Biochemist: The target is a bacterial partition protein, with this sequence: MIAFESKAVINPTAFKEVLLVGGVESATIRVADKGLVLVLRIAGEDRILGQYRGGPRYFRSLDGAVSLLIQHGIYQLEADVKGWKPKTLTKKGGELLSGISIEP

The starting binder is a nanobody: EVQLVESGGGLVQPGGSLTLSCAASGFTFSLRPMAWYRQAPGKKRELVAGIFPLGSTKYDDSVKGRFTISRDNAKNSVYLQMNSLRAEDTAVYYCARIEYRLRGGPDYVWGQGTLVTVSS

In silico complex, binder last:
């Protein structure tokens, strides 16, 4: 997964200000070690959406990440889901796994 | 047929108040960030205030504490309450819808503008 330096993070206040002046060029959801992150292209550079407390904001689901984008007026995005394990492929969604024979 | 129609501009004395309104049609208003911009003679159009679908707001530093942006999703309207008006607030005020797409960059839709004149 990708290690992030603090200079690559944009805080939520700055993000909203850039959005209002039309400064976001693209949005991509990517998989990181603690969850999904939102990568924004701003002034030709990639920035990670941060938290007010600092550091990257992590999302537990694509739906959560997409919900934030919709709330900010972004309706088209890319996602790089290499390494993401959706609920339908997880152990919790694996009613199929519990249906697997219990054999030694 | 996306339309934004501003109203409420006029002549007001320094220290006075005005409320601007923007009626929107032709799109899903409740899911869109909306903004007020203004343009004084000889100057570029500048952001005054913005409001996001869930109510988060941002203001230019020159209007913080004096102006309040709000929205009414049932009426498809956005408002700008302007208090403690100053001569430097004189401008044409524009309502804007901001939408981001992967291609073509951000889309703006602008209203026709409403003139606010602050003068003795």
């Amino acid at each position: 997964m990708i290690a992030f330096e603090s200079k690559a993070v944009i805080n939520p206040t700055a993000f909203k200000e850039v959005l209002l002046v039309g400064g976001v060029e693209s949005a991509t959801i990517r998989v990181a070690d603690k969850g999904l992150v939102l990568v924004l292209r701003i002034a030709g550079e990639d920035r990670i959406l941060g938290q007010y407390r600092g550091g990257p904001r992590y999302f537990r689901s694509l739906d959560g990440a997409v919900s934030l984008l919709i709330q900010h007026g972004i309706y088209q995005l890319e996602a790089d889901v290499k390494g993401w394990k959706p609920k339908t492929l997880t152990k919790k969604g694996g009613e199929l796994l519990s249906g697997i024979s219990i054999e030694p | 047929e996306v339309q934004l129609v501003e109203s409420g501009g006029g002549l007001v004395q320094p220290g006075g108040s005005l409320t601007l309104s923007c009626a929107a049609s032709g799109f899903t208003f409740s899911l869109r960030p909306m903004a007020w911009y203004r343009q004084a003679p000889g100057k570029k159009r500048e952001l005054v205030a913005g409001i996001f679908p869930l109510g988060s707001t941002k203001y230019d530093d020159s209007v913080k504490g004096r102006f309040t942006i709000s929205r009414d999703n049932a009426k498809n309207s956005v408002y700008l309450q302007m208090n403690s008006l100053r001569a430097e607030d004189t401008a044409v005020y524009y309502c804007a819808r901001i939408e981001y797409r992967l291609r073509g960059g951000p889309d703006y839709v602008w209203g026709q503008g409403t003139l606010v004149t602050v003068s003795s």

Where do they meet?

Structural biologist: Numbering each chain sequentially, without an antibody scheme, the site covers the target's helix from T13 to V21, the loop after it, and a second stretch around Q71 to E78. The binder's F52, in CDR2, lies between the two stretches, while Y100 in CDR3 hydrogen-bonds to the target's backbone at L19, G22 and G23. All structures and mutation effects here are computed predictions, not measurements.

Biochemist: What happens with P33→L in CDR1 together with G50→E in CDR2?

Structural biologist: The mutant underperforms the start in silico. P33 rests against the target's H72 and G73, and G50 grazes its L20, but the mutant cannot be placed reliably. A charge beside that leucine could be costly, though the pair leaves the cause open. The start remains the current lead.

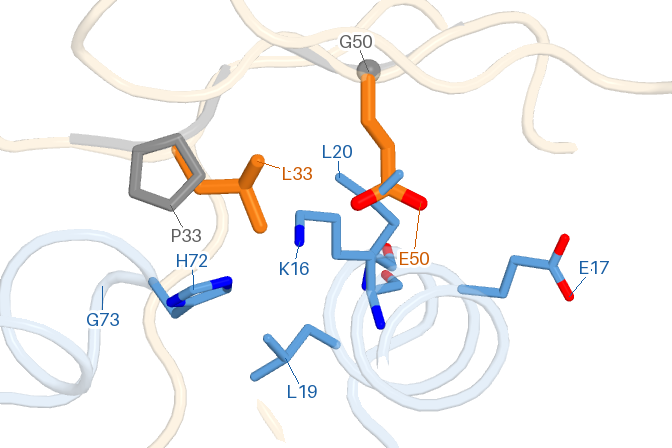
P33→L and G50→E overlaid on the earlier pose, with old side chains gray, new ones orange, and target residues including L20, H72 and G73 blue. Here and below, any dashes link polar atoms that lie close in one sampled model; some don't hold up in repeat predictions, and the text doesn't count them.

Biochemist: And P106→A, in CDR3?

Structural biologist: Computed binding goes up sharply, making this the current lead. Proline sits against the target's G22, which alanine only brushes, so local contact doesn't explain the gain. Elsewhere, the binder's K58 gains a salt bridge to E17, L31 replaces R32 against Y75, and P53 meets G73, while P33 leaves H72. Removing the rigid proline may let the nanobody settle differently.

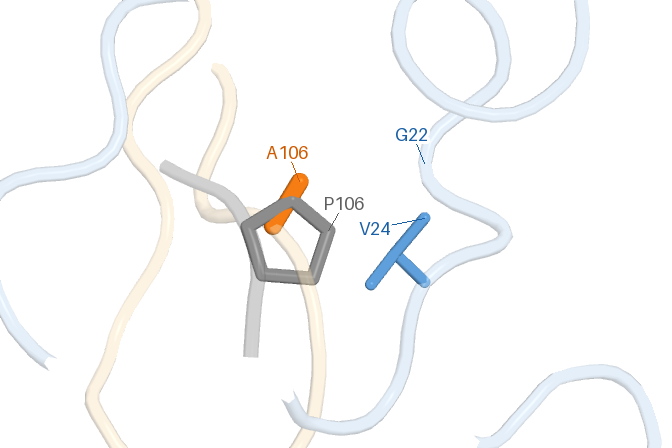
P106→A beside the target's G22 and V24.

Biochemist: With that alanine in place, what does F52→T do?

Structural biologist: The modelled interface deteriorates badly. Phenylalanine spans the target's K16, L19, L20 and H72, and with threonine no dependable pose emerges. A short, polar side chain presumably cannot cover the leucines and also reach the histidine.

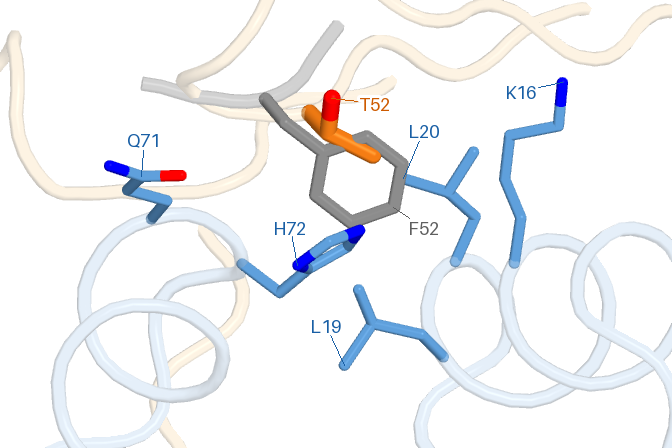
F52→T among the target's K16, L19, L20 and H72.

Biochemist: How about P33→I?

Structural biologist: It outperforms the current lead in silico and is carried forward. Proline here contacts the target's G73, whereas isoleucine leans on H72, perhaps offering that ring a useful nonpolar surface. The binder's K58 also shifts toward the target's K16, so the gain comes despite losing the E17 salt bridge.

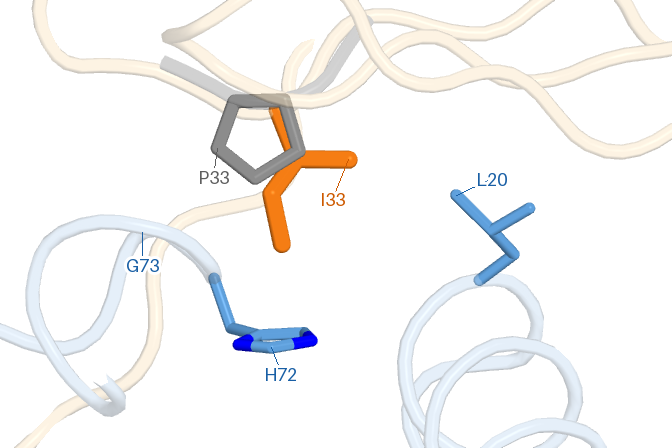
P33→I near the target's L20, H72 and G73.

Biochemist: What about F52→H?

Structural biologist: Computed binding drops steeply. Phenylalanine's fit against the target's L19, L20 and their neighbours gives way to an uncertain placement. Histidine is aromatic but smaller and more polar, which suggests that a ring alone is not enough for this hydrophobic patch.

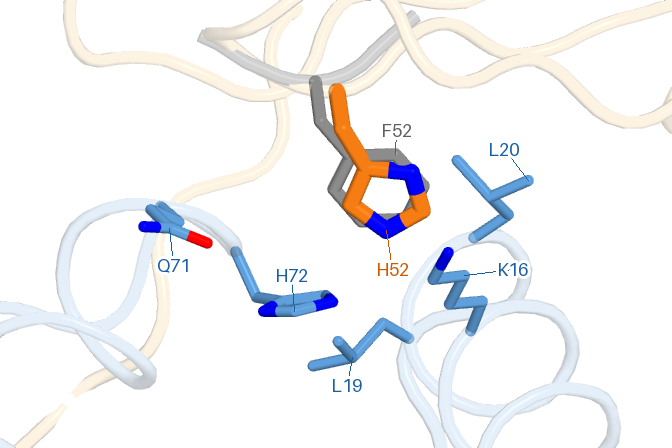
F52→H with the target's K16, L19, L20 and H72.

Biochemist: And F52→I combined with I98→E in CDR3?

Structural biologist: That mutant falls far behind in silico. Both original residues touch the target's L20, and without them there is no trustworthy pose. Losing the flat ring or bringing a carboxylate near leucine could each hurt, and their effects can't be separated here.

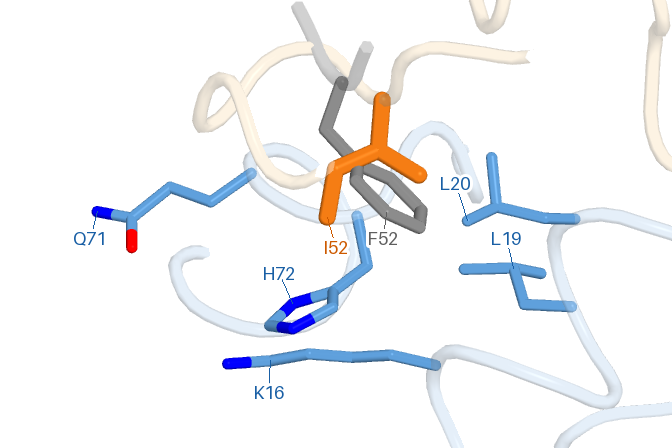
F52→I facing the target's K16, L19, L20 and H72.

Biochemist: What does G50→L do by itself?

Structural biologist: It makes the modelled interface much worse. Glycine lies just within reach of the target's L20, and the leucine mutant finds no convincing position. Since leucine would suit that neighbour chemically, the likely problem is lack of room for a side chain.

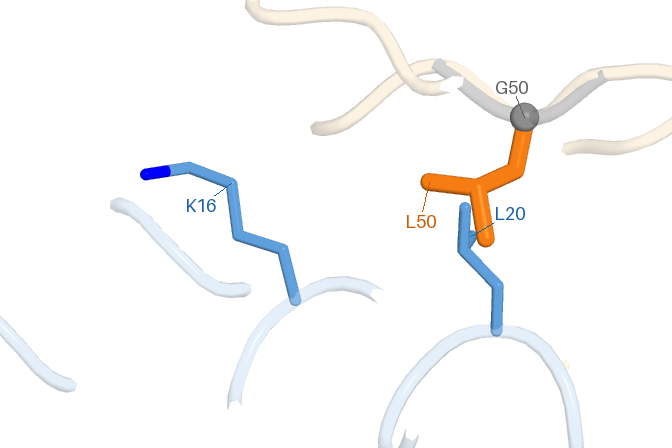
G50→L overlaid on the earlier pose, by the target's K16 and L20.

Biochemist: And L54→G, also in CDR2?

Structural biologist: The modelled interface improves, and this becomes the current lead. Leucine's packing against the target's Q71 is replaced by a hydrogen bond between the two backbones. Glycine's flexibility may let the loop approach the end of that helix. The binder's P53 also picks up H72, and K58 moves from K16 to E17, although Y100 loses its bond to G22.

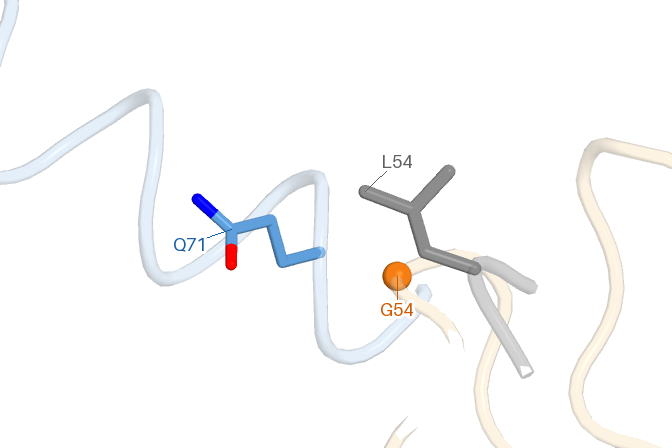
L54→G next to the target's Q71.

Biochemist: How does K58→Y in CDR2 fare alongside Y108→I in CDR3?

Structural biologist: Computed binding rises, so both are kept. Like lysine, Y58 lies along the target's T13, E17 and L20, but it adds contact with K16 and a hydrogen bond to E17. A ring tipped with a hydroxyl plausibly suits this partly greasy, partly charged helix face. Meanwhile I108 gives up tyrosine's hydrogen bonds to the target's backbone at L20, V21 and G22, and only skims the surface. The binder's Y100 regains its G22 bond, and G104 forms a backbone bond with the target's E25. Neither mutation can be credited alone.

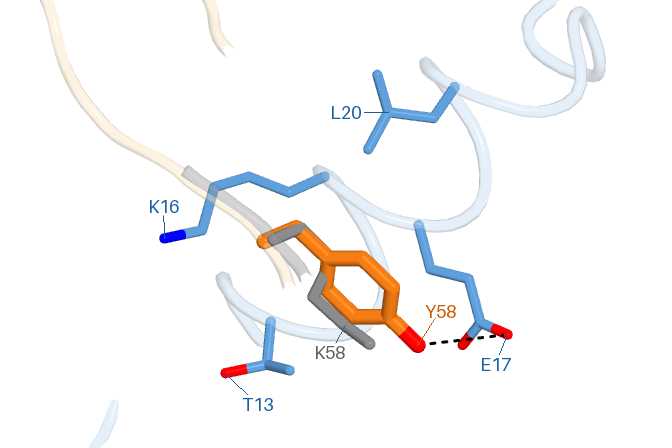
K58→Y along the target's T13, K16, E17 and L20.

Biochemist: What comes of G104→H, in CDR3?

Structural biologist: Computed binding is essentially unchanged, and the current lead stays. Glycine's backbone bond to the target's E25 disappears, histidine finds no lasting partner, and the binder's I98 slips off L20. That bond seems dispensable.

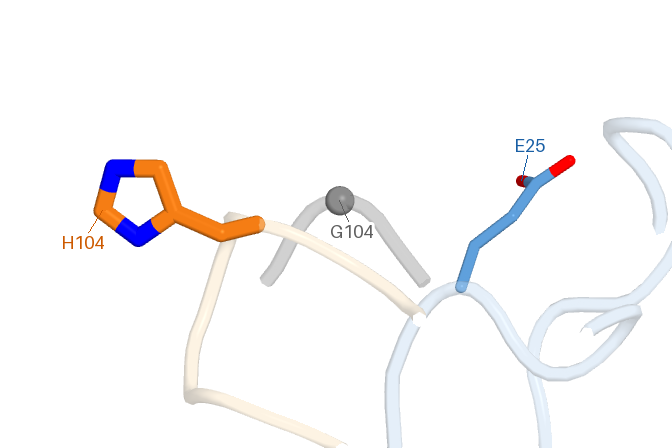
G104→H near the target's E25.

Biochemist: And F52→W?

Structural biologist: It underperforms in silico. Tryptophan still reaches the target's K16, L19, L20 and H72, but the binder's I33 and P53 lose H72, and its framework L47 loses V21. The larger ring may fill the patch at the price of holding its neighbours away.

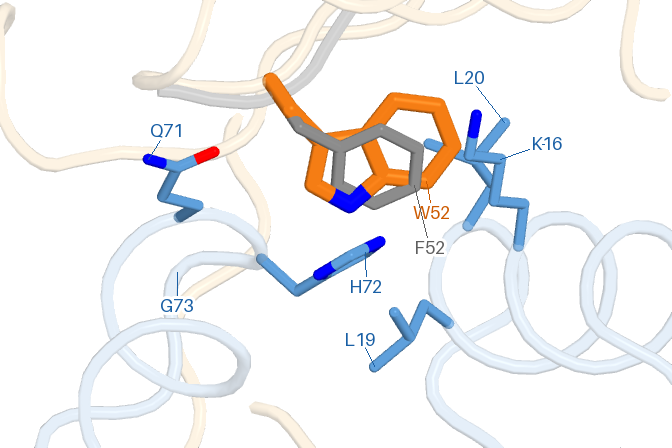
F52→W amid the target's K16, L19, L20 and H72.

Biochemist: Suppose F52→L is paired with P53→D next door?

Structural biologist: The modelled interface deteriorates severely. Leucine retains the target's K16, L20 and H72 but misses L19. Aspartate loses proline's contact with H72 while hydrogen-bonding to the target's Y75 and, through the backbone, Q71. The binder's L31 also lets go of Y75, and I98 of L20. The new polar bonds apparently don't repay the lost packing, though either mutation could be responsible.

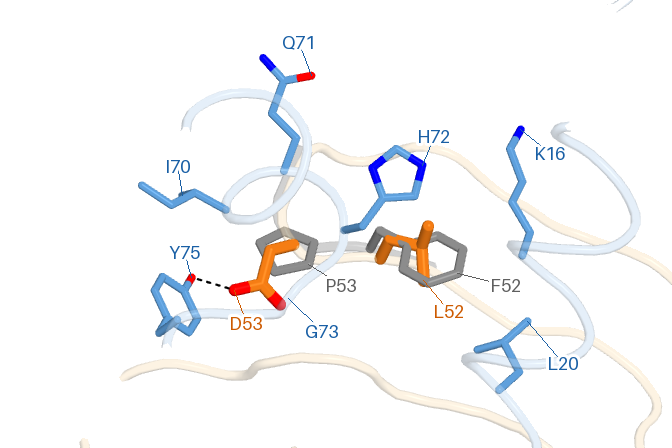
F52→L and P53→D with target residues including L20, Q71, H72 and Y75.

Biochemist: What about P53→H with A106→H?

Structural biologist: Computed binding goes down. H53 trades proline's packing against the target's H72 and G73 for hydrogen bonds to Y75 and the backbone of I70 and Q71. H106 keeps alanine's contact with the target's G22 and adds a hydrogen bond there. These contacts don't readily explain the decline, although stripping water from polar rings may cost more than the bonds return.

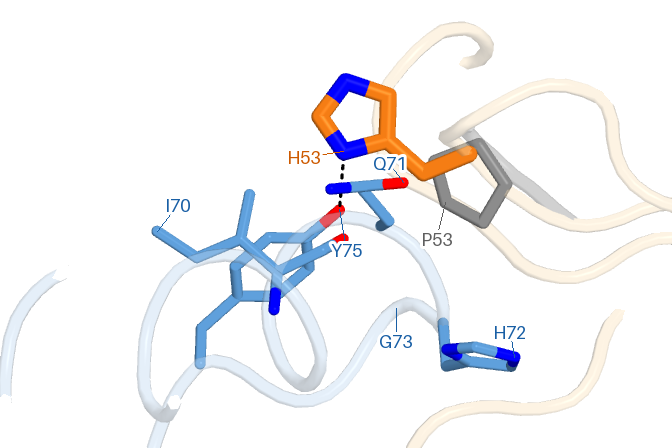
P53→H beside the target's I70, Q71, H72, G73 and Y75.

Biochemist: And G104→N?

Structural biologist: It runs about level with the current lead in silico and isn't adopted. Asparagine merely brushes the target's E25, where glycine makes a backbone bond, and the binder's I33 and I98 lose G73 and L20 respectively. As with histidine, the position appears tolerant.

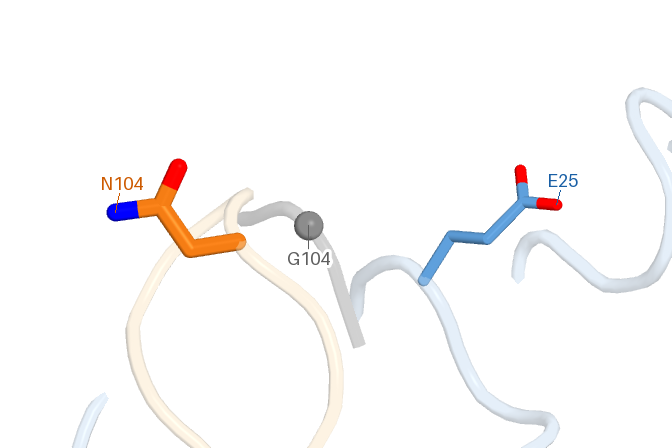
G104→N by the target's E25.

Biochemist: What do G50→I and I108→V do together?

Structural biologist: Computed binding falls a long way. G50 only grazes the target's L20, as I108 does V21 and G22, yet the mutant has no reliable docking position. Crowding at 50 would agree with the leucine result, but a contribution from valine can't be excluded.

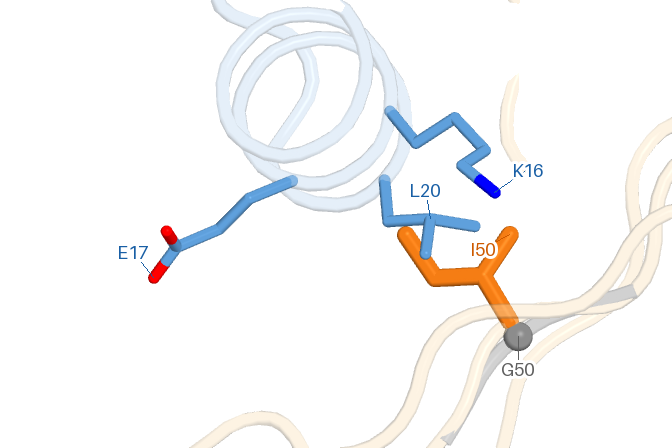
G50→I overlaid on the earlier pose, near the target's K16, E17 and L20.

Biochemist: And I33→P, restoring the starting residue?

Structural biologist: The modelled interface holds roughly steady, so isoleucine stays. Proline keeps the target's G73 and loses H72. The binder's Y100 drops its bonds to V18 and G22, while A106 gains a backbone bond to G22, L47 meets E17, and I108 settles against V21. Isoleucine's earlier advantage seems to depend on the surrounding sequence.

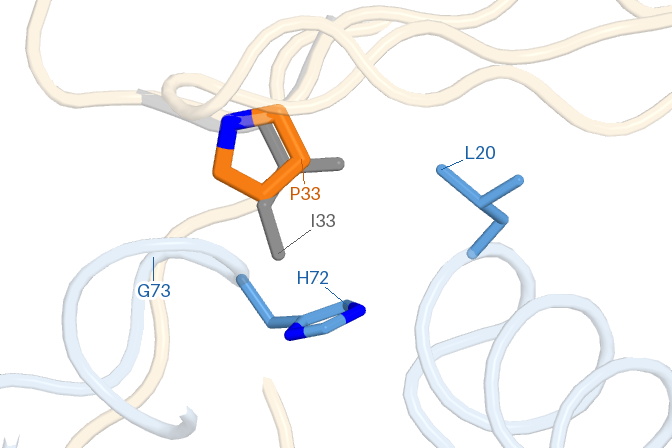
I33→P with the target's L20, H72 and G73.

Biochemist: Which design ranks highest overall?

Structural biologist: The one carrying P33→I, L54→G, K58→Y, P106→A and Y108→I, which far outperforms the start in silico and has a confidently predicted interface. Its sequence is: EVQLVESGGGLVQPGGSLTLSCAASGFTFSLRIMAWYRQAPGKKRELVAGIFPGGSTYYDDSVKGRFTISRDNAKNSVYLQMNSLRAEDTAVYYCARIEYRLRGGADIVWGQGTLVTVSS

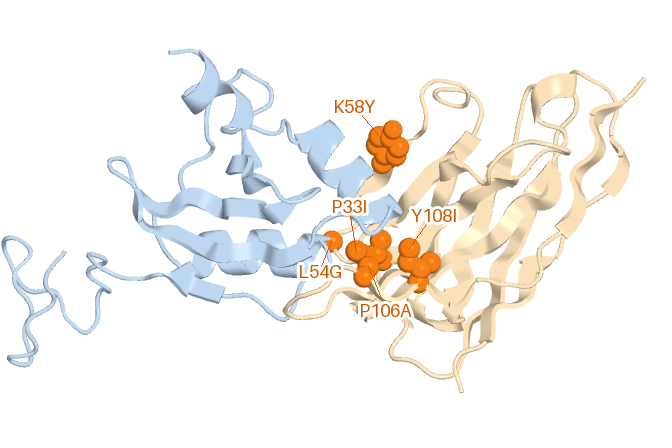
The whole final complex, with the target pale blue, the binder pale orange, and side chains that differ from the start as orange spheres.

Biochemist: So what does this target want from a binder?

Structural biologist: The predictions favor a closely fitted hydrophobic centre. Phenylalanine at binder position 52 bridges the target's L19, L20 and H72, and every mutant replacing it does worse, whether the substitute is smaller, more polar or larger. The binder's L47, I98 and Y58 also gather around L20, with Y58 hydrogen-bonding to E17, though that tyrosine's benefit is seen only together with I108.

Around this centre, the modelled binder grips the target's backbone: Y37 at L20, Y100 at the end of the first helix and the following loop, and L102 at Q76. Those positions are never varied, so their importance is inferred from contacts alone.

In the loops, the predictions favor small residues, namely glycine at 50 and 54 and alanine at 106, with proline retained at 53. Position 104 tolerates histidine or asparagine, and 33 accepts isoleucine or proline in the final setting. They argue against bulk at 50, proline at 106, and giving up nonpolar packing around 52 and 53 for extra hydrogen bonds.